The target was the high-affinity branched-chain amino acid transport ATP-binding protein, a nucleotide-binding subunit of an ABC transporter.

Target sequence: MRQASIRQAGPQLEVRNLEVRYNGIQALHGVSFKVNRGEIVTLIGANGAGKSSILRAISGLIRFTGDIVFDGSDLGPIPAHSIVGLGIAHVPEGRGIFGNLTVQENLHLATWQRQGKGEVEADYDRVFALFPRLKERRQQPAGTLSGGEQQMLAVGRALMSRGRLLLLDEPSMGLAPRLVQEIFRIIEDINRTGTTILLVEQNANMALRIAHRAYVLETGRVVLAGTGLELSDNPRIKEAYLGA

The site was a patch of helices, loops and strand residues that mixed hydrophobic side chains with arginines and accessible backbone groups. A 72-residue minibinder with three helices lay against it, making most of its contacts through the third helix.

Starting binder sequence: GEREEIERIKREGLREFMEAVAKLDEENASDEEDNEKFEQFRQKAQEMEESRGPELGIFFRNLLVIFQLILH

Predicted starting complex, target first:
């Protein structure tokens, strides 16, 4: 529909005055930002700055006040279990793979209700093209994978949902430096296929390098915004967040 | 000990989760039924984080994320 397409010509995701509380403690104090179609946007900040709470609110995992609009739809009234159906896929902190299931069985969970639709084989092919080591290990229990391979499995599982927006919660955390570089390259590859990415990272150096735009979060508030390049060259950002 | 109790809670939570998933095949669940089950798990995740701390909170929130994928 033309009117819907014109209205969707703006940001794919818009977050306005987002507030979140946990047990009376306010984690987010009116956070606002936007993500355009095909962008990599990163939220950077220290642990405890509220980054994961933003992703949880978008995914419907926690209650919030304020507005979250995705592709023209207000997410507030949408049942949380329906969020993935709108095209939002979430890779949570802590990997969240089932170690007693094989690689293929973990991926299969994301296709549980779609097996009869005929698209699933192409989704597996896409994931295995991005993660050839997972293909090699498809029958291996996921718990025996390295931490980096488990992280890649969690990303691959989310990709099976064919989301238009991918939410990534500190995907490089705990990975060896070589694997950090690899996961960021894969994020760029995913984005090049047209997927919009909202990336939460404590590894600000790598996140700013790949991001089109970035927001700096401190104590539940956005304190700076700019392109990845502008922020990576900002002396105060370098001192506070890039300090390696 | 306390570590054994945490692992017991995770095992019971995973068992309940897999039972709910298996019922999706058997019942051709309606959107309302799917929403009710999701809300039960969301409530469990909140209760675990509030009463037992972040490790169990993260565990049950990750189950929620996976349930969203399964329901899709």
């Amino acid at each position: 529909m033309r009117q819907a397409s014109i209205r969707q010509a703006g940001p794919q995701l818009e977050v306005r005055n987002l507030e979140v509380r946990y047990n009376g403690i306010q984690a987010l104090h009116g956070v606002s930002f936007k993500v355009n179609r095909g962008e990599i946007v990163t939220l950077i900040g220290a642990n405890g700055a509220g980054k994961s709470s933003i992703l949880r609110a978008i995914s419907g995992l926690i209650r919030f006040t304020g507005d979250i609009v995705f592709d023209g739809s207000d997410l507030g009234p949408i049942p949380a279990h329906s969020i993935v159906g709108l095209g939002i896929a979430h890779v949570p902190e802590g990997r969240g793979i089932f170690g007693n299931l094989t690689v293929q069985e973990n991926l299969h969970l994301a296709t549980w209700q779609r097996q009869g639709k005929g698209e699933v084989e192409a989704d597996y092919d896409r994931v295995f093209a991005l993660f050839p080591r997972l293909k090699e290990r498809r029958q291996q229990p996921a718990g025996t994978l390295s931490g980096g391979e488990q992280q890649m499995l969690a990303v691959g599982r989310a990709l099976m949902s064919r989301g238009r927006l991918l939410l990534l919660d500190e995907p490089s955390m705990g990975l060896a430096p070589r694997l950090v570089q690899e996961i960021f390259r894969i994020i760029e590859d995913i984005n090049r296929t047209g997927t919009t990415i909202l990336l939460v990272e404590q590894n600000a150096n790598m996140a700013l390098r790949i991001a089109h735009r970035a927001y700096v979060l401190e104590t539940g508030r956005v304190v700076l915004a700019g392109t990845g390049l502008e922020l990576s060259d900002n002396p105060r950002i370098k001192e506070a967040y890039l300090g390696a | 000990g306390e570590r054994e109790e945490i692992e017991r809670i995770k095992r019971e939570g995973l068992r309940e989760f897999m039972e709910a998933v298996a019922k999706l095949d058997e019942e051709n669940a309606s959107d309302e039924e799917d929403n009710e089950k999701f809300e039960q798990f969301r409530q469990k995740a909140q209760e675990m984080e509030e009463s037992r701390g972040p490790e169990l909170g993260i565990f049950f929130r990750n189950l929620l994320v996976i349930f969203q994928l399964i329901l899709h």

All structures were generated by computation, and the effects on binding were predicted from them rather than measured. Each variant carried one substitution on the running best, which was initially the starting design.

The first variant carried p.Ile70Leu in the binder's third helix, where isoleucine had rested against target Leu109 and Trp112. Predicted binding was greatly reduced, and the starting design was retained. The model could not place this variant on the target with confidence, so there were no reliable contacts to explain why moving a side-chain branch cost so much in this background.

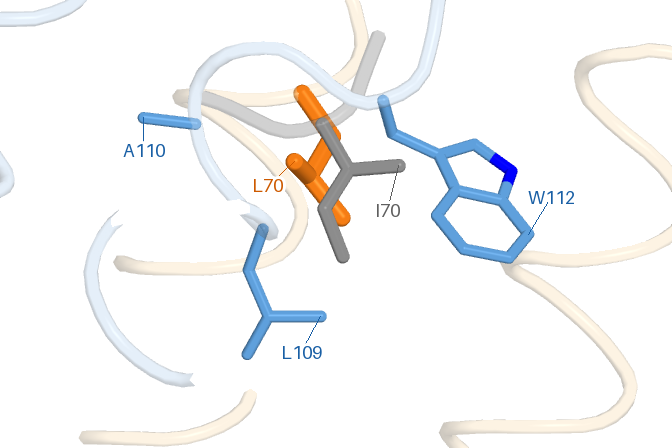
The binder's p.Ile70Leu is shown with target Leu109, Ala110 and Trp112, with the old side chain in gray, the new one in orange and target residues in blue. Throughout, dashed lines are the polar contacts of just the one model drawn; the discussion ignores those that don't recur across predictions.

In the second helix, p.Asp34Lys replaced an aspartate that had only grazed target Gln113. By the model, this variant was far more likely to bind, and it became the running best. Lys34 lay against target His81, as did binder Phe67 and Gln68, while binder Glu39 gained a salt bridge to target Arg63. Binder Phe17, Val21 and Asn35 lost their respective contacts with target Phe98, Trp112 and His81. The gain may have come from lysine's slender, flexible chain fitting beside His81 and letting the neighboring residues settle differently.

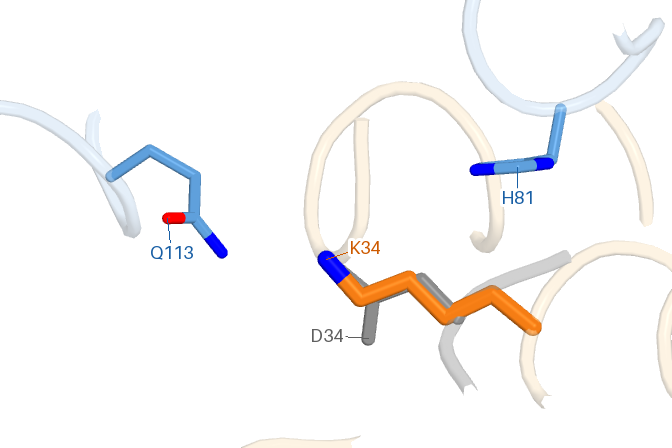
The substitution p.Asp34Lys is shown with target His81 and Gln113.

With Lys34 in place, p.Arg42Leu altered a second-helix arginine that had hydrogen-bonded to the backbone of target Gly60 and lain along Leu61 and Ile62, close to the like charge of target Arg63. Predicted binding fell sharply, so Arg42 stayed. Leucine made only glancing contact with target Leu61 and Ala80, and the binder shifted, losing the Glu39 salt bridge and the contact of Lys34 with target His81, though other contacts formed. Arginine's reach and hydrogen bond probably outweighed any repulsion from Arg63.

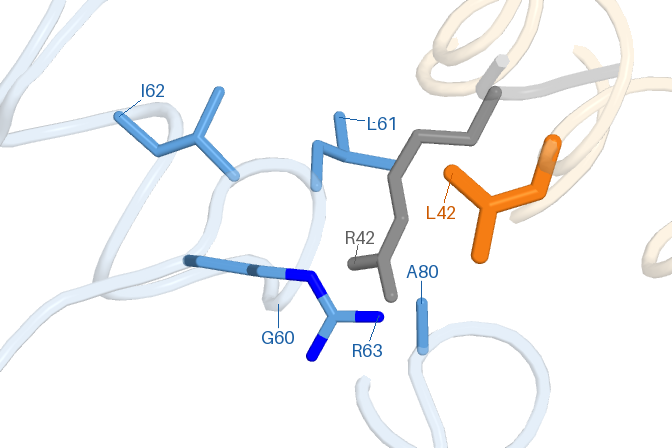
Target Gly60, Leu61, Ile62, Arg63 and Ala80 are drawn around p.Arg42Leu.

The substitution p.Asp31Ser shortened a second-helix residue that had leaned on target His81. Predicted binding was essentially unchanged, and the running best kept aspartate. Serine only brushed target Pro79 and His81, which suggested that the aspartate's contact contributed little.

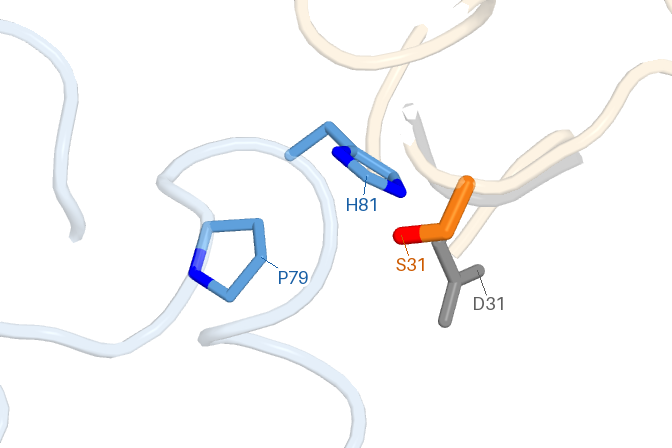
The substitution p.Asp31Ser appears beside target Pro79 and His81.

Next came p.Gln68His in the third helix. The glutamine had hydrogen-bonded to the backbone of target Ser59 and Ala80 while touching His81 and Val84. The variant was much less likely to bind, by the model, and was set aside. No dependable bound arrangement emerged. A plausible reading was that a rigid ring, even a polar one, could not reproduce the reach and hydrogen-bond geometry of glutamine's amide.

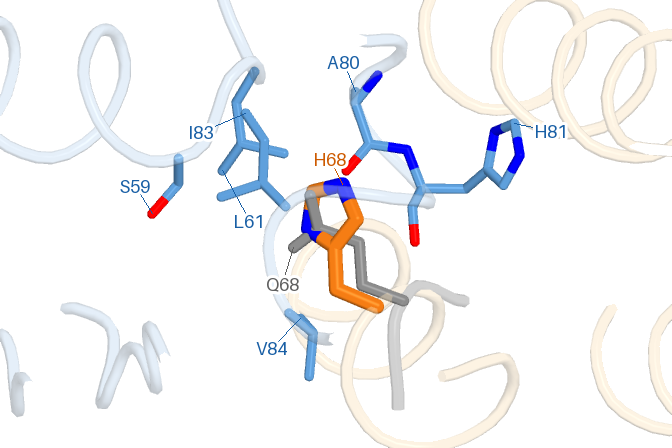
The view of p.Gln68His includes target Ser59, Ala80, His81 and Val84.

Also in the third helix, p.Arg61Tyr replaced an arginine that had sat against target Arg56, bringing two positive charges together. Predicted binding improved, and this variant, carrying Lys34 and Tyr61, became the running best. Tyrosine kept the contact with target Arg56 and added Leu61 and Ile62. Binder Glu49 gained a salt bridge to Arg56, while binder His72 lost contact with target Val84. Relief of charge repulsion and broader packing by the aromatic ring probably both helped, although this variant could not separate them.

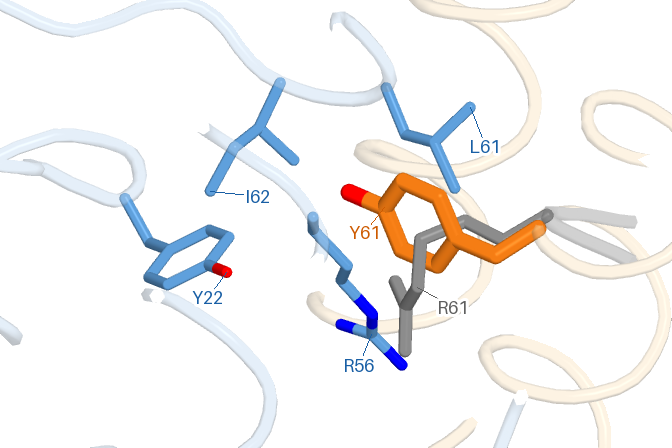
Target Tyr22, Arg56, Leu61 and Ile62 are shown with p.Arg61Tyr.

On this new background, p.Asp31Ser was tried again, with the binder's aspartate still resting on target His81. The model found the variant about as likely to bind as the running best, and it was not carried forward. Serine again made only marginal contact with target Pro79 and His81, consistent with a peripheral role for this position.

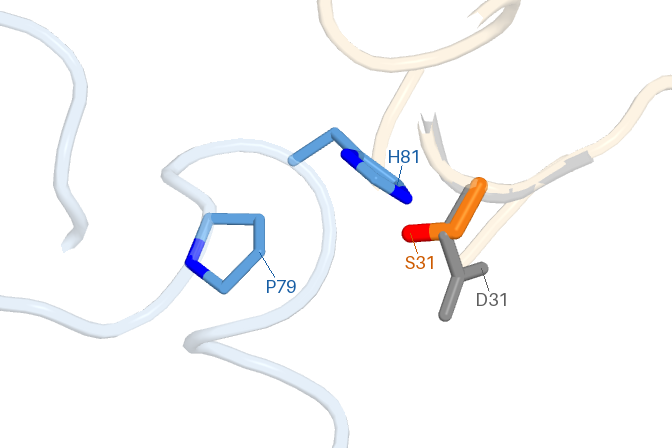
Target Pro79 and His81 are drawn next to p.Asp31Ser.

The variant p.Phe38Val changed a second-helix residue whose ring had pressed against target Ala80 and His81. A large reduction in predicted binding followed, and phenylalanine was kept. Valine scarcely reached either residue. Binder Asp31, Phe67 and Gln68 also lost contact with His81, and new contacts elsewhere, including binder Val21 with target Trp112, did not compensate. Hydrophobic character alone seemed insufficient without the ring's size and flat face.

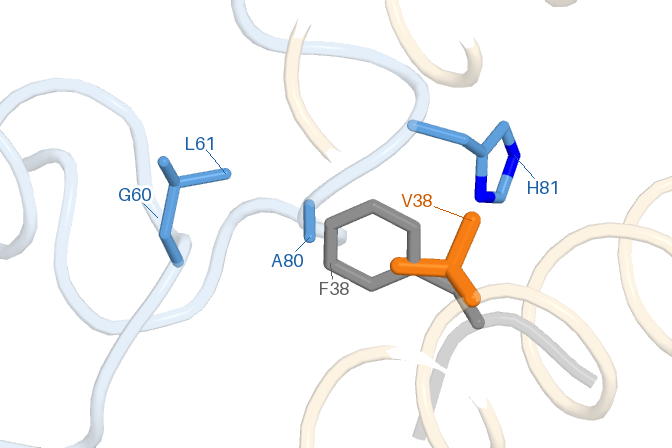
The substitution p.Phe38Val is shown among target Gly60, Leu61, Ala80 and His81.

At the end of the third helix, p.Leu71Met exchanged a leucine that had only skimmed target His81 and Gln113. Predicted binding stayed about level, and Leu71 remained. Methionine touched the same two residues just as lightly, so its longer, more flexible chain apparently found nothing further to engage.

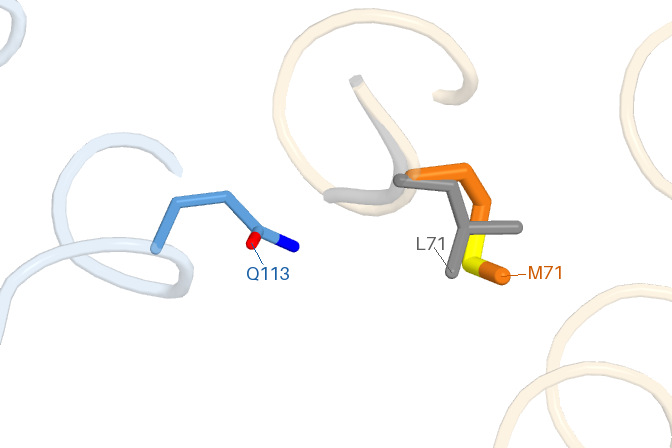
Target Gln113 is drawn beside p.Leu71Met.

The substitution p.Ile70Leu was then made in the binder carrying Lys34 and Tyr61. Here isoleucine had contacted target Trp112, and its backbone had hydrogen-bonded to target Gln113. Predicted binding was effectively unchanged, and the running best kept isoleucine. Leucine preserved both interactions and also reached target Leu109. The contrast with its large cost in the starting design suggested that tolerance at this position depended on the rest of the interface.

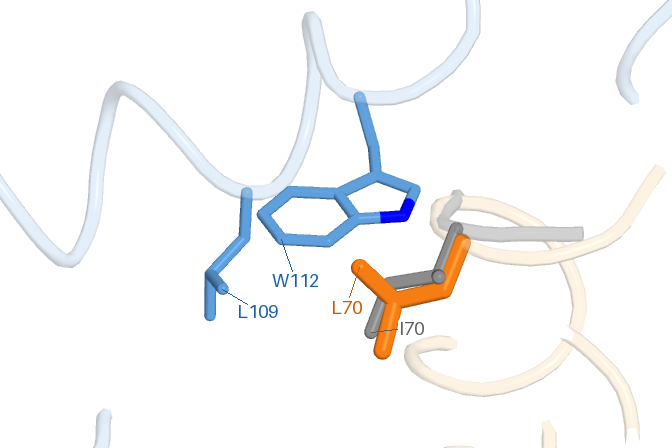
The substitution p.Ile70Leu appears with target Leu109 and Trp112.

With p.Phe38Gln, a polar amide replaced the second-helix ring that had covered target Ala80 and His81. By the model, binding became far less likely, and Phe38 was retained. Glutamine kept only the Ala80 contact. Binder Tyr61, Gln68 and His72 parted from target Leu61, Val84 and Gly85, respectively, although binder Val65 and His72 found other partners. Together with the valine result, this suggested that a bulky aromatic side chain here helped seat the third helix as well as the second.

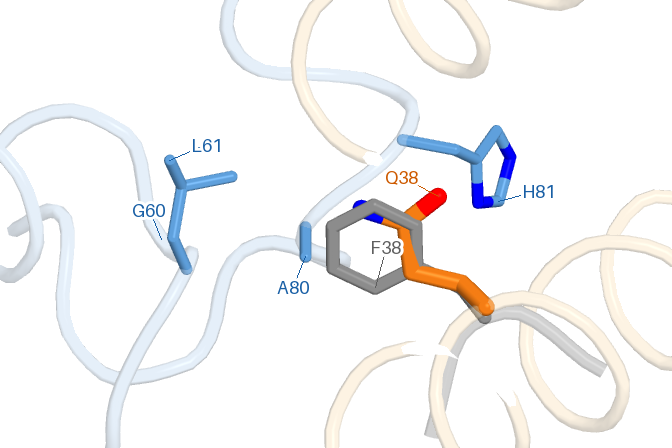
Target Gly60, Leu61, Ala80 and His81 are drawn around p.Phe38Gln.

In the first helix, p.Asp25Arg reversed the charge of a residue that had hydrogen-bonded to target Trp112. There was no appreciable change in predicted binding, so Asp25 stayed. Arginine lay against the tryptophan instead, and binder Ile70 picked up target Leu109. The new packing may have offset the lost hydrogen bond, or neither may have mattered much.

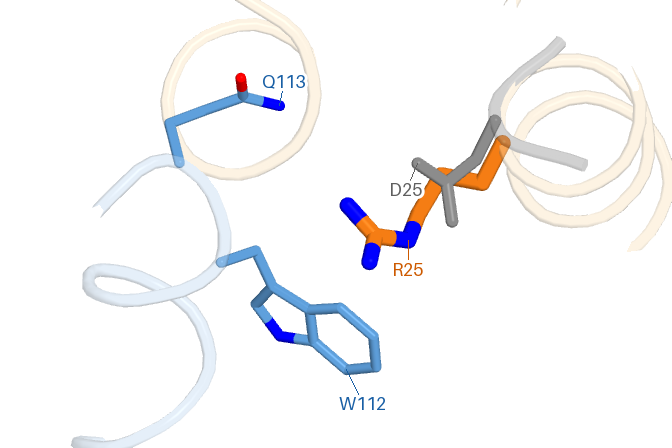
The view of p.Asp25Arg includes target Trp112 and Gln113.

The variant p.Gln68Trp put an indole in the third helix, where glutamine had bonded to the backbone of target Ser59 and Ala80 and contacted His81 and Val84. Predicted binding dropped steeply, and the substitution was not kept. As with histidine, the model gave no trustworthy placement of the binder. Both results fitted a need for a slim side chain with an amide able to reach the target backbone, and tryptophan's bulk may have added crowding.

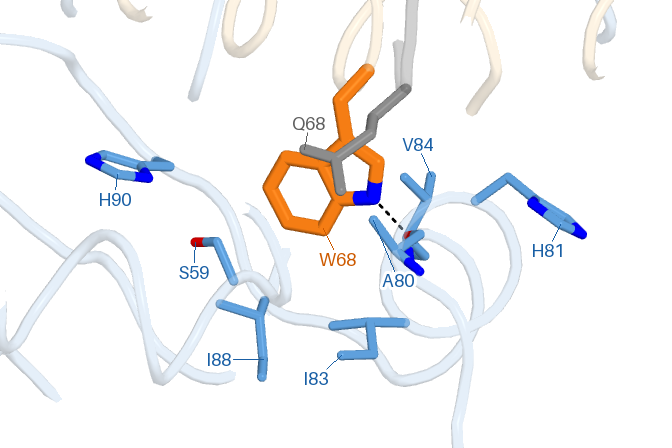
The substitution p.Gln68Trp is shown with target residues including Ser59, Ala80, His81, Val84 and His90.

Back in the second helix, p.Lys34Arg changed the lysine lying against target His81 while preserving its positive charge. The variant was less likely to bind, by the model, and Lys34 was retained. Arginine made only faint contact with target Gln113, much as the original aspartate had, and binder Asp31 also lost contact with His81. Lysine's advantage therefore seemed to depend on its shape and fit, since positive charge alone did not reproduce it.

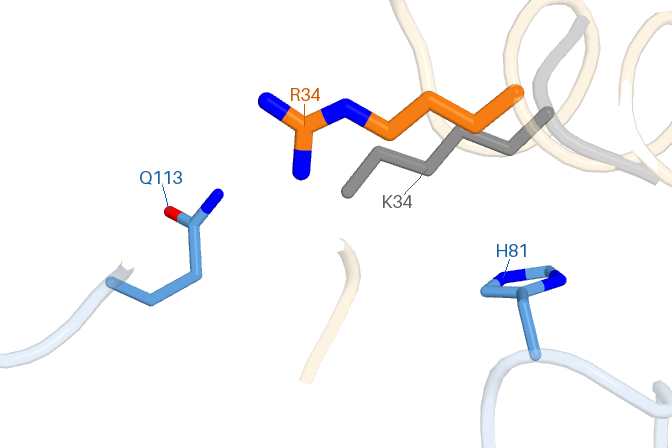
Target His81 and Gln113 are shown beside p.Lys34Arg.

Farther along that helix, p.Glu50Asn shortened and neutralized a glutamate at the fringe of target Tyr22 and Asn23. Predicted binding held roughly steady, leaving the running best as it was. The new asparagine sat more closely against target Asn23, but that contact at the edge of the site apparently brought no net benefit.

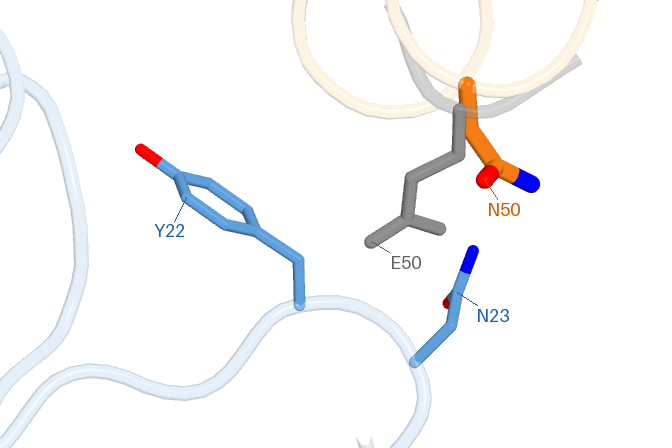
The substitution p.Glu50Asn appears with target Tyr22 and Asn23.

In the third helix, p.Asn62Ser trimmed an asparagine that had touched target Pro92 and Gly96 and hydrogen-bonded to the backbone of Glu93. The modelled likelihood of binding was about the same, and Asn62 stayed. Serine hardly reached those residues, while binder Met18 gained a contact with target Phe98. Either that contact compensated, or the asparagine's hydrogen bond was worth less than the structure implied.

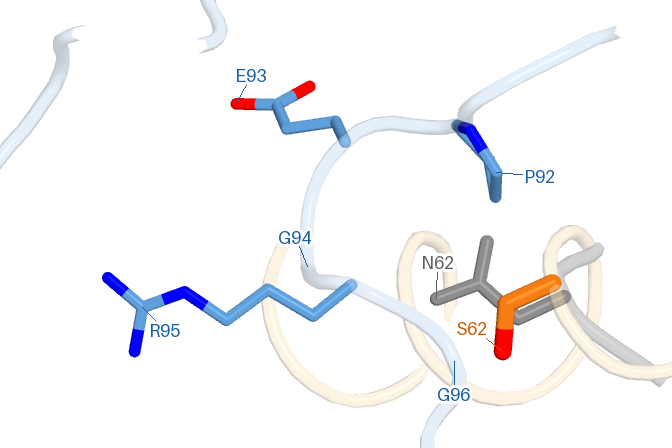
The target loop from Pro92 to Gly96 is drawn with p.Asn62Ser.

The best design overall carried p.Asp34Lys and p.Arg61Tyr. Its predicted binding was greatly improved over the start, and its interface was modelled with confidence.

Final binder sequence: GEREEIERIKREGLREFMEAVAKLDEENASDEEKNEKFEQFRQKAQEMEESRGPELGIFFYNLLVIFQLILH

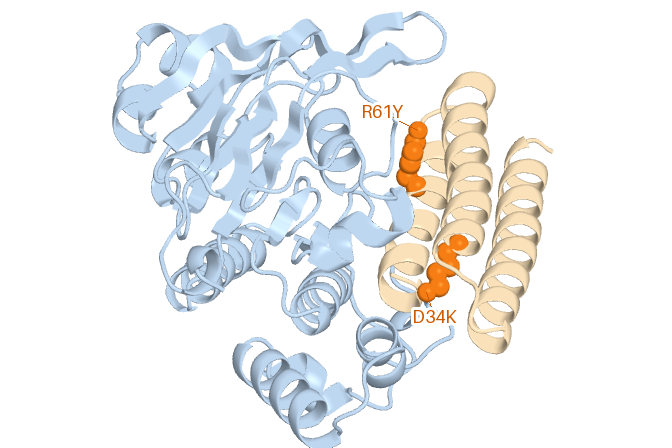
The whole final complex is shown with the target in pale blue, the binder in pale orange and the side chains that differ from the start as orange spheres.

The predictions favored a binder whose second and third helices converged on target Ala80 and His81. That meant a large aromatic ring at binder position 38, a glutamine at 68 to hydrogen-bond with the target backbone, and a lysine at 34 to lie against His81. Around target Leu61 and Ile62, they favored the long, hydrogen-bonding arginine at binder position 42 and an uncharged aromatic tyrosine at 61. Binder Glu39 and Glu49 paired with target Arg63 and Arg56, and binder Val65, Ile66 and Leu69 supplied hydrophobic packing, although none of these was varied.

The predictions disfavored valine or glutamine at binder position 38, rings at 68, leucine at 42, aspartate or arginine at 34, and an arginine at 61 facing target Arg56. Isoleucine was the safer choice at binder position 70, since leucine was tolerated only once Lys34 and Tyr61 were present. Binder positions 25, 31, 50, 62 and 71 accepted the substitutions tried with little change in predicted binding, and appeared to offer the most freedom.